Scientist: The target is a Barstar family protein from Mycobacteriales, possibly a single domain of it: MSALRARLQDTGYVVRDVRAAKMTTVAGVFDEFAAALQFPFYFGENKDAFDECLADLDDFVGLAFGYVVMVRDAELLLAAEPQQRVWFFDAMDCAARVWAARPTPIAFRVVLQGVPARIRQGFSGEDLPTLRLPS

The starting binder is a nanobody, numbered sequentially along its chain: QVKLEESGGGLVQAGRSLRLSCAASEHLSSDYRMGWFRQAPGKERESVAVIYLATGSTSYADSVKGRFTISRDNAKKTLYLQMNSLKPEDTAVYYCAALDLDYPLETSWGQGTQVTVSS

In silico complex, binder last:
Amino acid sequence: MSALRARLQDTGYVVRDVRAAKMTTVAGVFDEFAAALQFPFYFGENKDAFDECLADLDDFVGLAFGYVVMVRDAELLLAAEPQQRVWFFDAMDCAARVWAARPTPIAFRVVLQGVPARIRQGFSGEDLPTLRLPS
Amino acid sequence: QVKLEESGGGLVQAGRSLRLSCAASEHLSSDYRMGWFRQAPGKERESVAVIYLATGSTSYADSVKGRFTISRDNAKKTLYLQMNSLKPEDTAVYYCAALDLDYPLETSWGQGTQVTVSS
């Protein structure tokens, strides 16, 4: 995964790490993403505000060919609120579609690190957009 | 792999203009995204302007909007960056980059051209 990070950074992507150990709840997701992606001080810490900030990353972390969120220890993601995992994956997919629909399409991808095959089968049954590029 | 050569950098007074060129070794298909990036001393490389070759659509960093214009010629082998109203904070090495969507982990970079803006 460190080799993947280095290659992505050399391709003009902005790469940010989030720690699933800090994101066992939805509130933790808001905090960790806000820190890693430099959400503005007025971020309202709710799901709608989160979606809006994910659509404005070029204002926060700068223009790029793409954005990649690396989720470390992904088996811990929303472990205290596992029913919210569907929301999280839907939010990541929605962000990817928003960026792909821009006039200058920009990639948004999530990479899950440390997830064993057994744990991935326990997610909501839809594959995450782990590393996808616009067609 | 496409080869990119930047030119047009130099020393210029604040408020003046400069035009950077990036010559590609081959004609780039519509599947490419091209851009200008810059790196100031002690800072990370940042994107300045990006163009999607299929549509000609452009995007700019906020710090350069209204002052810089990315464009390409009809032969599609040369990328330009017109830099107007230059400021000392625009001082950096400027790089041309091309990303082929078929090979998303392989960005071609130019060698860079120095732009120095004196006050």

Colleague: All the structures and binding changes we discuss come from computation, and none from measurement.

Scientist: The first mutant combines G35A in CDR1 with S59N in CDR2. G35 grazes the target's F65, while S59 rests against its L63 and hydrogen-bonds to its T104. What happens?

Colleague: Predicted binding is greatly reduced, and the starting design remains the incumbent. No reliable complex emerges. Alanine may crowd a tight spot, or asparagine may disrupt the bond to T104, but the two effects can't be separated.

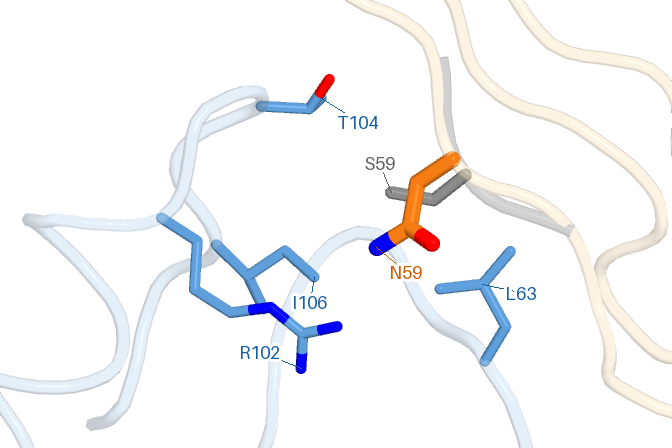
S59N beside target L63, R102, T104 and I106, with the old side chain gray, the new one orange and target residues blue. The close-ups each come from a single predicted structure, whose polar contacts are dashed; some don't hold up in repeat predictions, and the text doesn't count them.

Scientist: What about G35Y alone, replacing that glycine at the edge of the target's F65?

Colleague: It is expected to hurt badly, and the binder finds no convincing placement. Glycine has no side chain, so I suspect there is no room for a ring here.

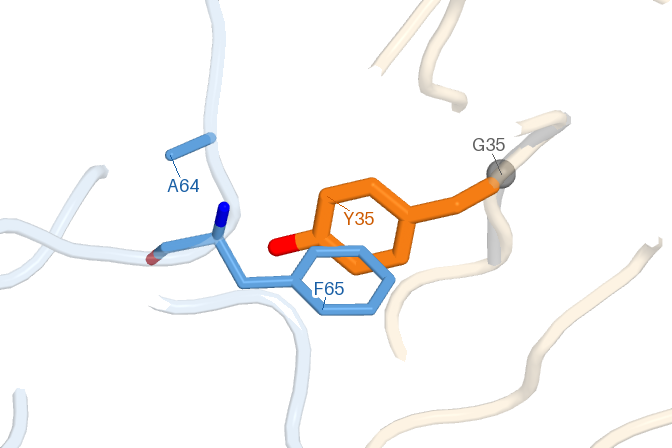
G35Y laid onto the earlier design's pose, near target A64 and F65.

Scientist: Next are T58I in CDR2 and A97F in CDR3. T58 only brushes the target's T104, and A97 lies against its F65.

Colleague: Predicted affinity is far lower, with no trustworthy arrangement to inspect. Phenylalanine could collide with F65 where alanine's methyl fits, though T58I may also be responsible.

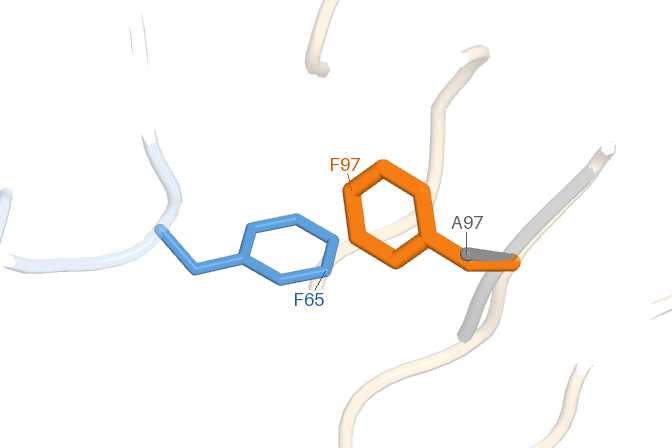
A97F laid onto the earlier design's pose, near target F65.

Scientist: And E106G? That CDR3 glutamate makes only glancing contact with the target's T11.

Colleague: Predicted binding is essentially unchanged, so the incumbent stays. The glycine has no lasting contact with the target, and the glutamate apparently contributed little.

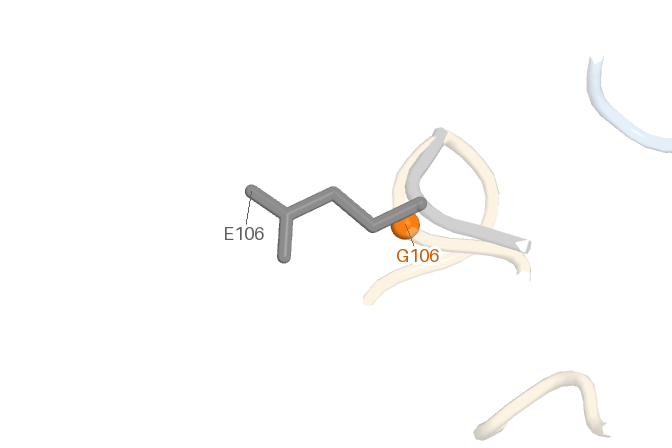
E106G, with no target residue near enough to draw.

Scientist: L99 in CDR3 sits against the target's F65. How does L99I fare?

Colleague: Expected affinity is about the same, and the mutation isn't kept. Isoleucine also meets F65, suggesting that either of these similarly sized hydrophobic side chains can cover the ring.

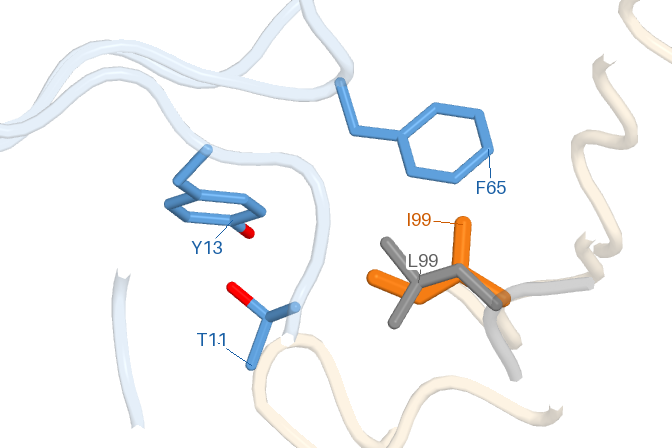
L99I with target T11, Y13 and F65.

Scientist: Then V50L, in CDR2, where the valine contacts the target's L63 and F65.

Colleague: That is predicted to improve binding, and it becomes the incumbent. Leucine keeps both partners, and the binder's L105 gains contact with the target's L133. The longer side chain probably fills this hydrophobic patch more completely.

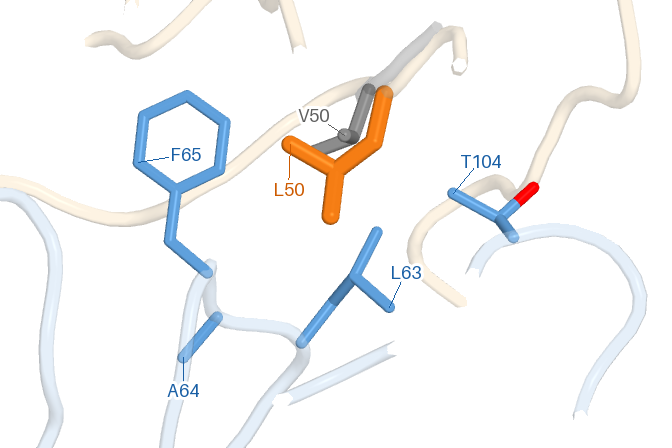
V50L with target L63, A64, F65 and T104.

Scientist: With L50 in place, what does G35Y do? The glycine still just skims the target's F65.

Colleague: It is predicted to impair binding severely, again leaving no dependable complex. Leucine at 50 seems to make no extra room for tyrosine, so G35 stays.

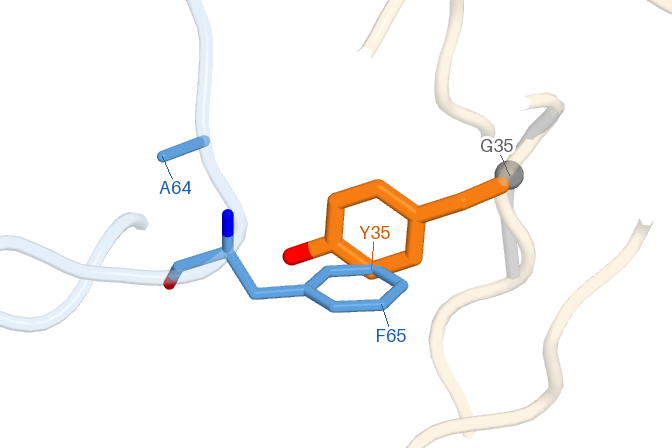
G35Y laid onto the earlier design's pose, beside target A64 and F65.

Scientist: Now D31N in CDR1 with S57D in CDR2. D31 has no persistent target contact. S57 leans on the target's P103 and hydrogen-bonds to its backbone, while its own backbone bonds to the target's T104.

Colleague: Predicted affinity is much higher, and both mutations enter the incumbent. N31 makes no stable contact either. D57 stays against P103 but loses those hydrogen bonds, while the backbone of the binder's P104 gains one to the target's Y13. CDR3 may be better seated, but the contacts don't readily explain so large a gain, and neither mutation can take sole credit.

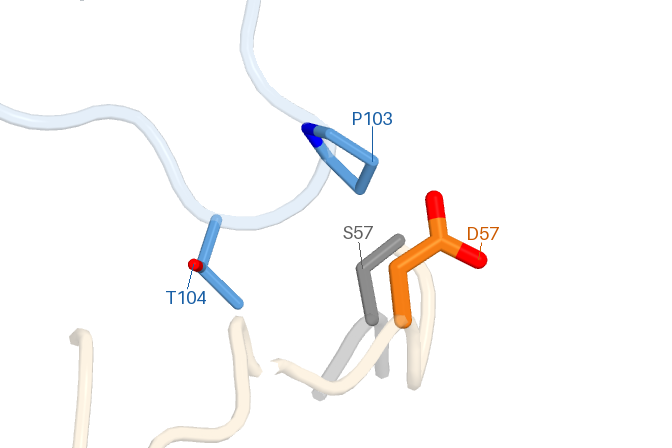
S57D with target P103 and T104.

Scientist: What about Y103N? This CDR3 tyrosine has no regular partner on the target.

Colleague: It is expected to reduce affinity, so the tyrosine stays. Asparagine has no partner either. The binder's L105 picks up the target's L131, while framework W109 stops resting against the target's D10. Any effect is presumably indirect, perhaps through the loop's shape.

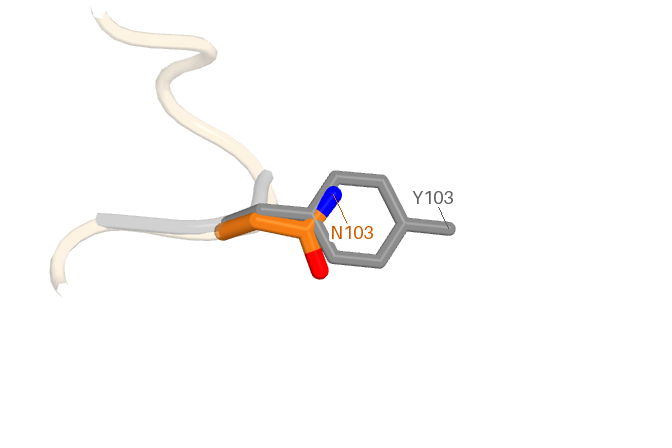
Y103N, with no target residue close enough to show.

Scientist: Next is R33N in CDR1. The arginine lies against the target's F65 and P105 and hydrogen-bonds to the backbone of each.

Colleague: Predicted binding is improved, making this the incumbent. Asparagine keeps the contact with F65 and the bond to P105's backbone. Arginine's other contacts go, and the binder's L105 leaves the target's R7. A compact amide may supply the useful bond without confining a long, charged side chain, though the contacts alone wouldn't suggest a gain.

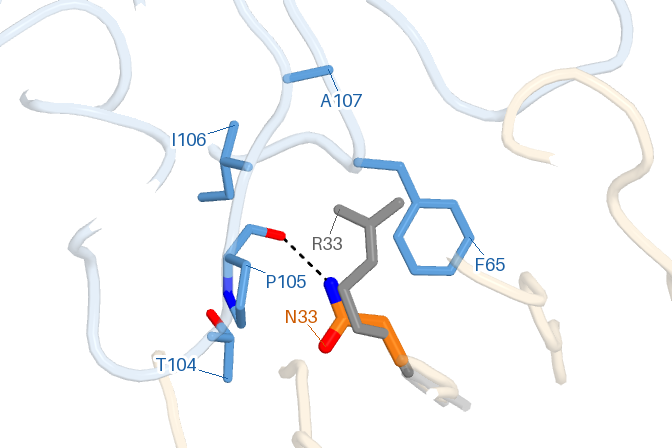
R33N with target F65, T104, P105, I106 and A107.

Scientist: Suppose we combine D57S and E106S. In the incumbent, D57 touches the target's P103, and E106 touches its P134.

Colleague: Predicted binding hardly moves, and neither is carried forward. S57 still meets P103, S106 has no steady partner, and the binder's L105 trades the target's L133 for R7. Unless the mutations offset each other, neither acid is essential, which cautions against crediting D57 for the earlier gain.

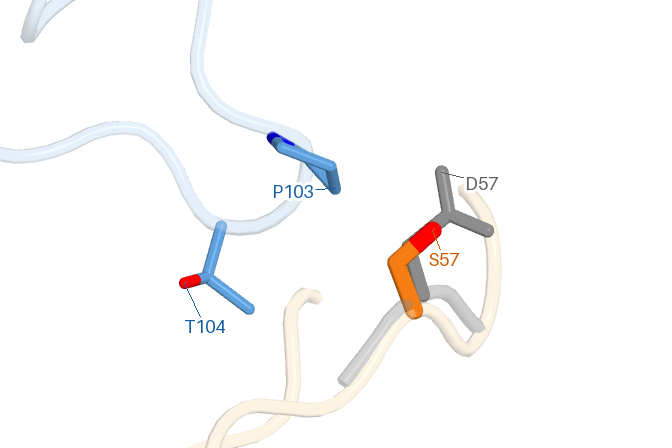
D57S with target P103 and T104.

Scientist: How about Y52W in CDR2 with P104M in CDR3? Y52 lies along the target's T104 and P105, and the binder's P104 bonds through its backbone to the target's Y13.

Colleague: The pair is expected to hurt a great deal. Tryptophan keeps the tyrosine's partners, but M104 loses hold of the target, and the binder's L105 loses the target's L133. Proline's rigidity may have been shaping CDR3 for those contacts, though the bulkier tryptophan could share the blame.

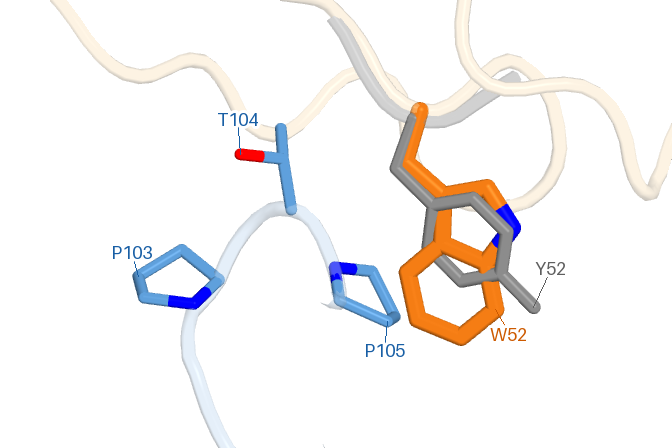
Y52W with target P103, T104 and P105.

Scientist: And S59I? The serine now touches the target's L63 and T104, with a hydrogen bond to T104.

Colleague: Predicted affinity is lower, so serine stays. Isoleucine touches both residues but has no hydroxyl to make the bond. The binder's D57 gains a backbone bond to T104, while its L50 loses the target's I106 and its L105 loses the target's T11. A small polar side chain seems to suit this spot better than added hydrophobic bulk.

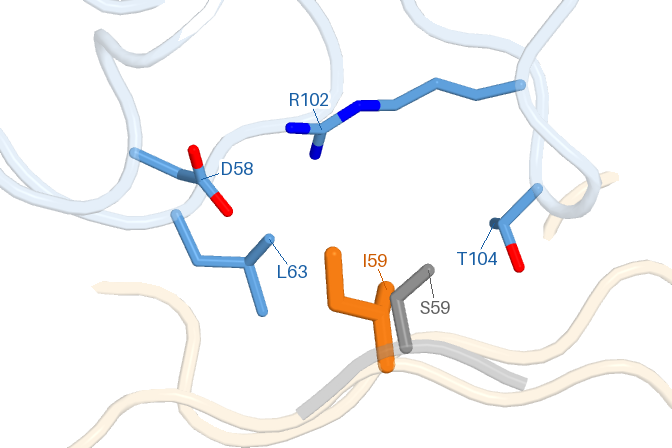
S59I with target D58, L63, R102 and T104.

Scientist: Next, L50G with L99Y. L50 now reaches the target's L63, F65, T104 and I106, and L99 lies against F65.

Colleague: Together they are predicted to impair binding sharply, and no credible complex forms. Glycine would leave a gap over the hydrophobic patch, and tyrosine might crowd F65. Either could account for it.

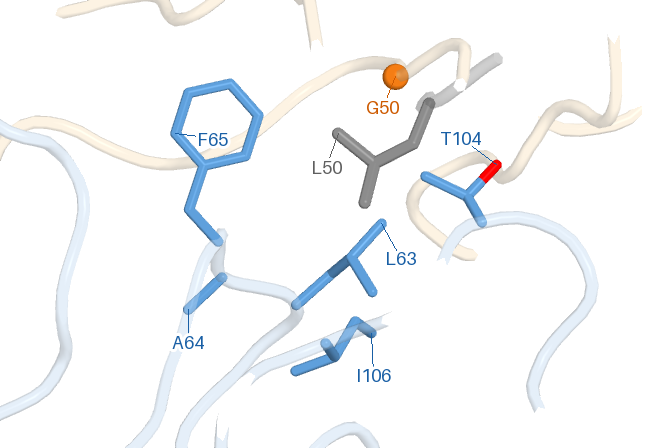
L50G with target L63, A64, F65, T104 and I106.

Scientist: What does Y103N do now that N33 is present? The tyrosine still has no consistent target contact.

Colleague: Here predicted binding is roughly unchanged, and the incumbent stands. N103 remains unengaged, the binder's S59 rests less against the target's T104, and its L105 loses the target's T11 and Y13. These shifts don't explain why the earlier penalty disappears, but the mutation offers no predicted gain in either setting.

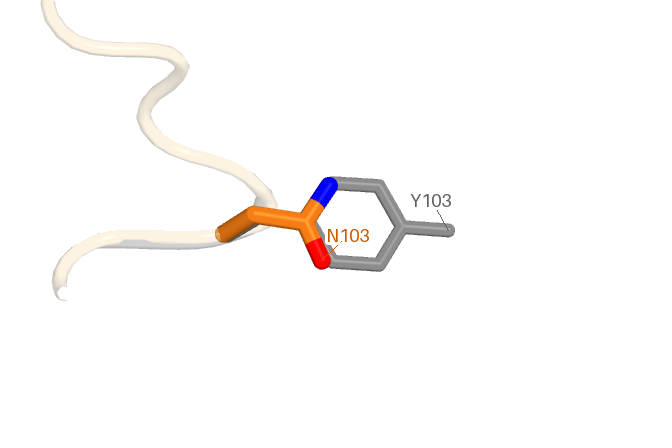
Y103N, with no target residue within drawing range.

Scientist: And L50V, shortening the leucine that spans the target's L63, F65, T104 and I106?

Colleague: That is expected to reduce affinity, so leucine is retained. Valine keeps L63, F65 and T104 but no longer reaches I106, and the binder's L105 loses the target's Y13. This agrees with V50L and supports the idea that leucine's reach matters.

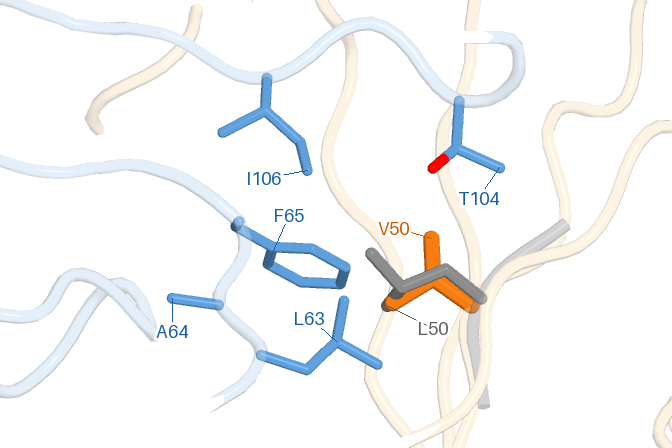
L50V with target L63, A64, F65, T104 and I106.

Scientist: Which design is best overall?

Colleague: The one carrying D31N, R33N, V50L and S57D. Its modelled interface is confident, and its predicted binding is far better than the starting design's: QVKLEESGGGLVQAGRSLRLSCAASEHLSSNYNMGWFRQAPGKERESVALIYLATGDTSYADSVKGRFTISRDNAKKTLYLQMNSLKPEDTAVYYCAALDLDYPLETSWGQGTQVTVSS

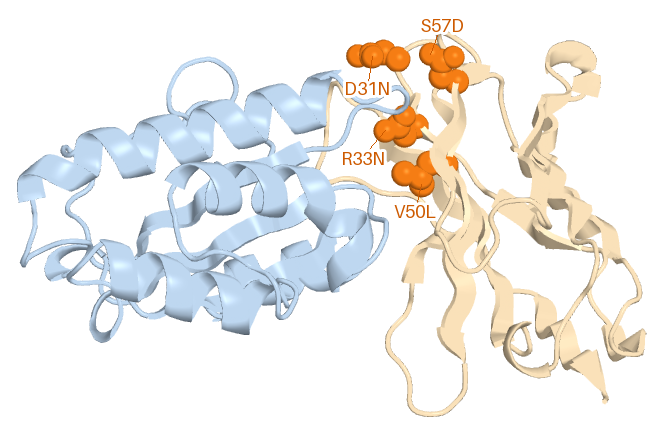
The final complex, with the target pale blue, the binder pale orange and side chains that differ from the start as orange spheres.

Scientist: So what does this target want from a binder?

Colleague: The predictions favor a close hydrophobic fit around the target's L63 and F65. The binder supplies it with leucine at 50, leucine or isoleucine at 99, and F37 and A97, with glycine at 35 apparently leaving necessary room.

Along the target's P103 to I106 loop, they favor compact hydrogen-bonding side chains, asparagine at binder position 33 and serine at 59, alongside Y52. Position 57 appears to accept aspartate or serine. The N31 and D57 pair is favored, though its basis is unclear.

The target's D10 to Y13 stretch takes hydrogen bonds from the binder's P104, T107 and W109, while the binder's hydrophobic L105 bridges to the target's L133 and P134. Of these binder residues, only P104 was varied, and binder position 106 looks tolerant.

The predictions argue against tyrosine at 35, a shorter side chain at 50 and isoleucine at 59. Aromatics at 97 or 99, tryptophan at 52 and loss of proline at 104 also look risky, although each appeared only alongside another mutation.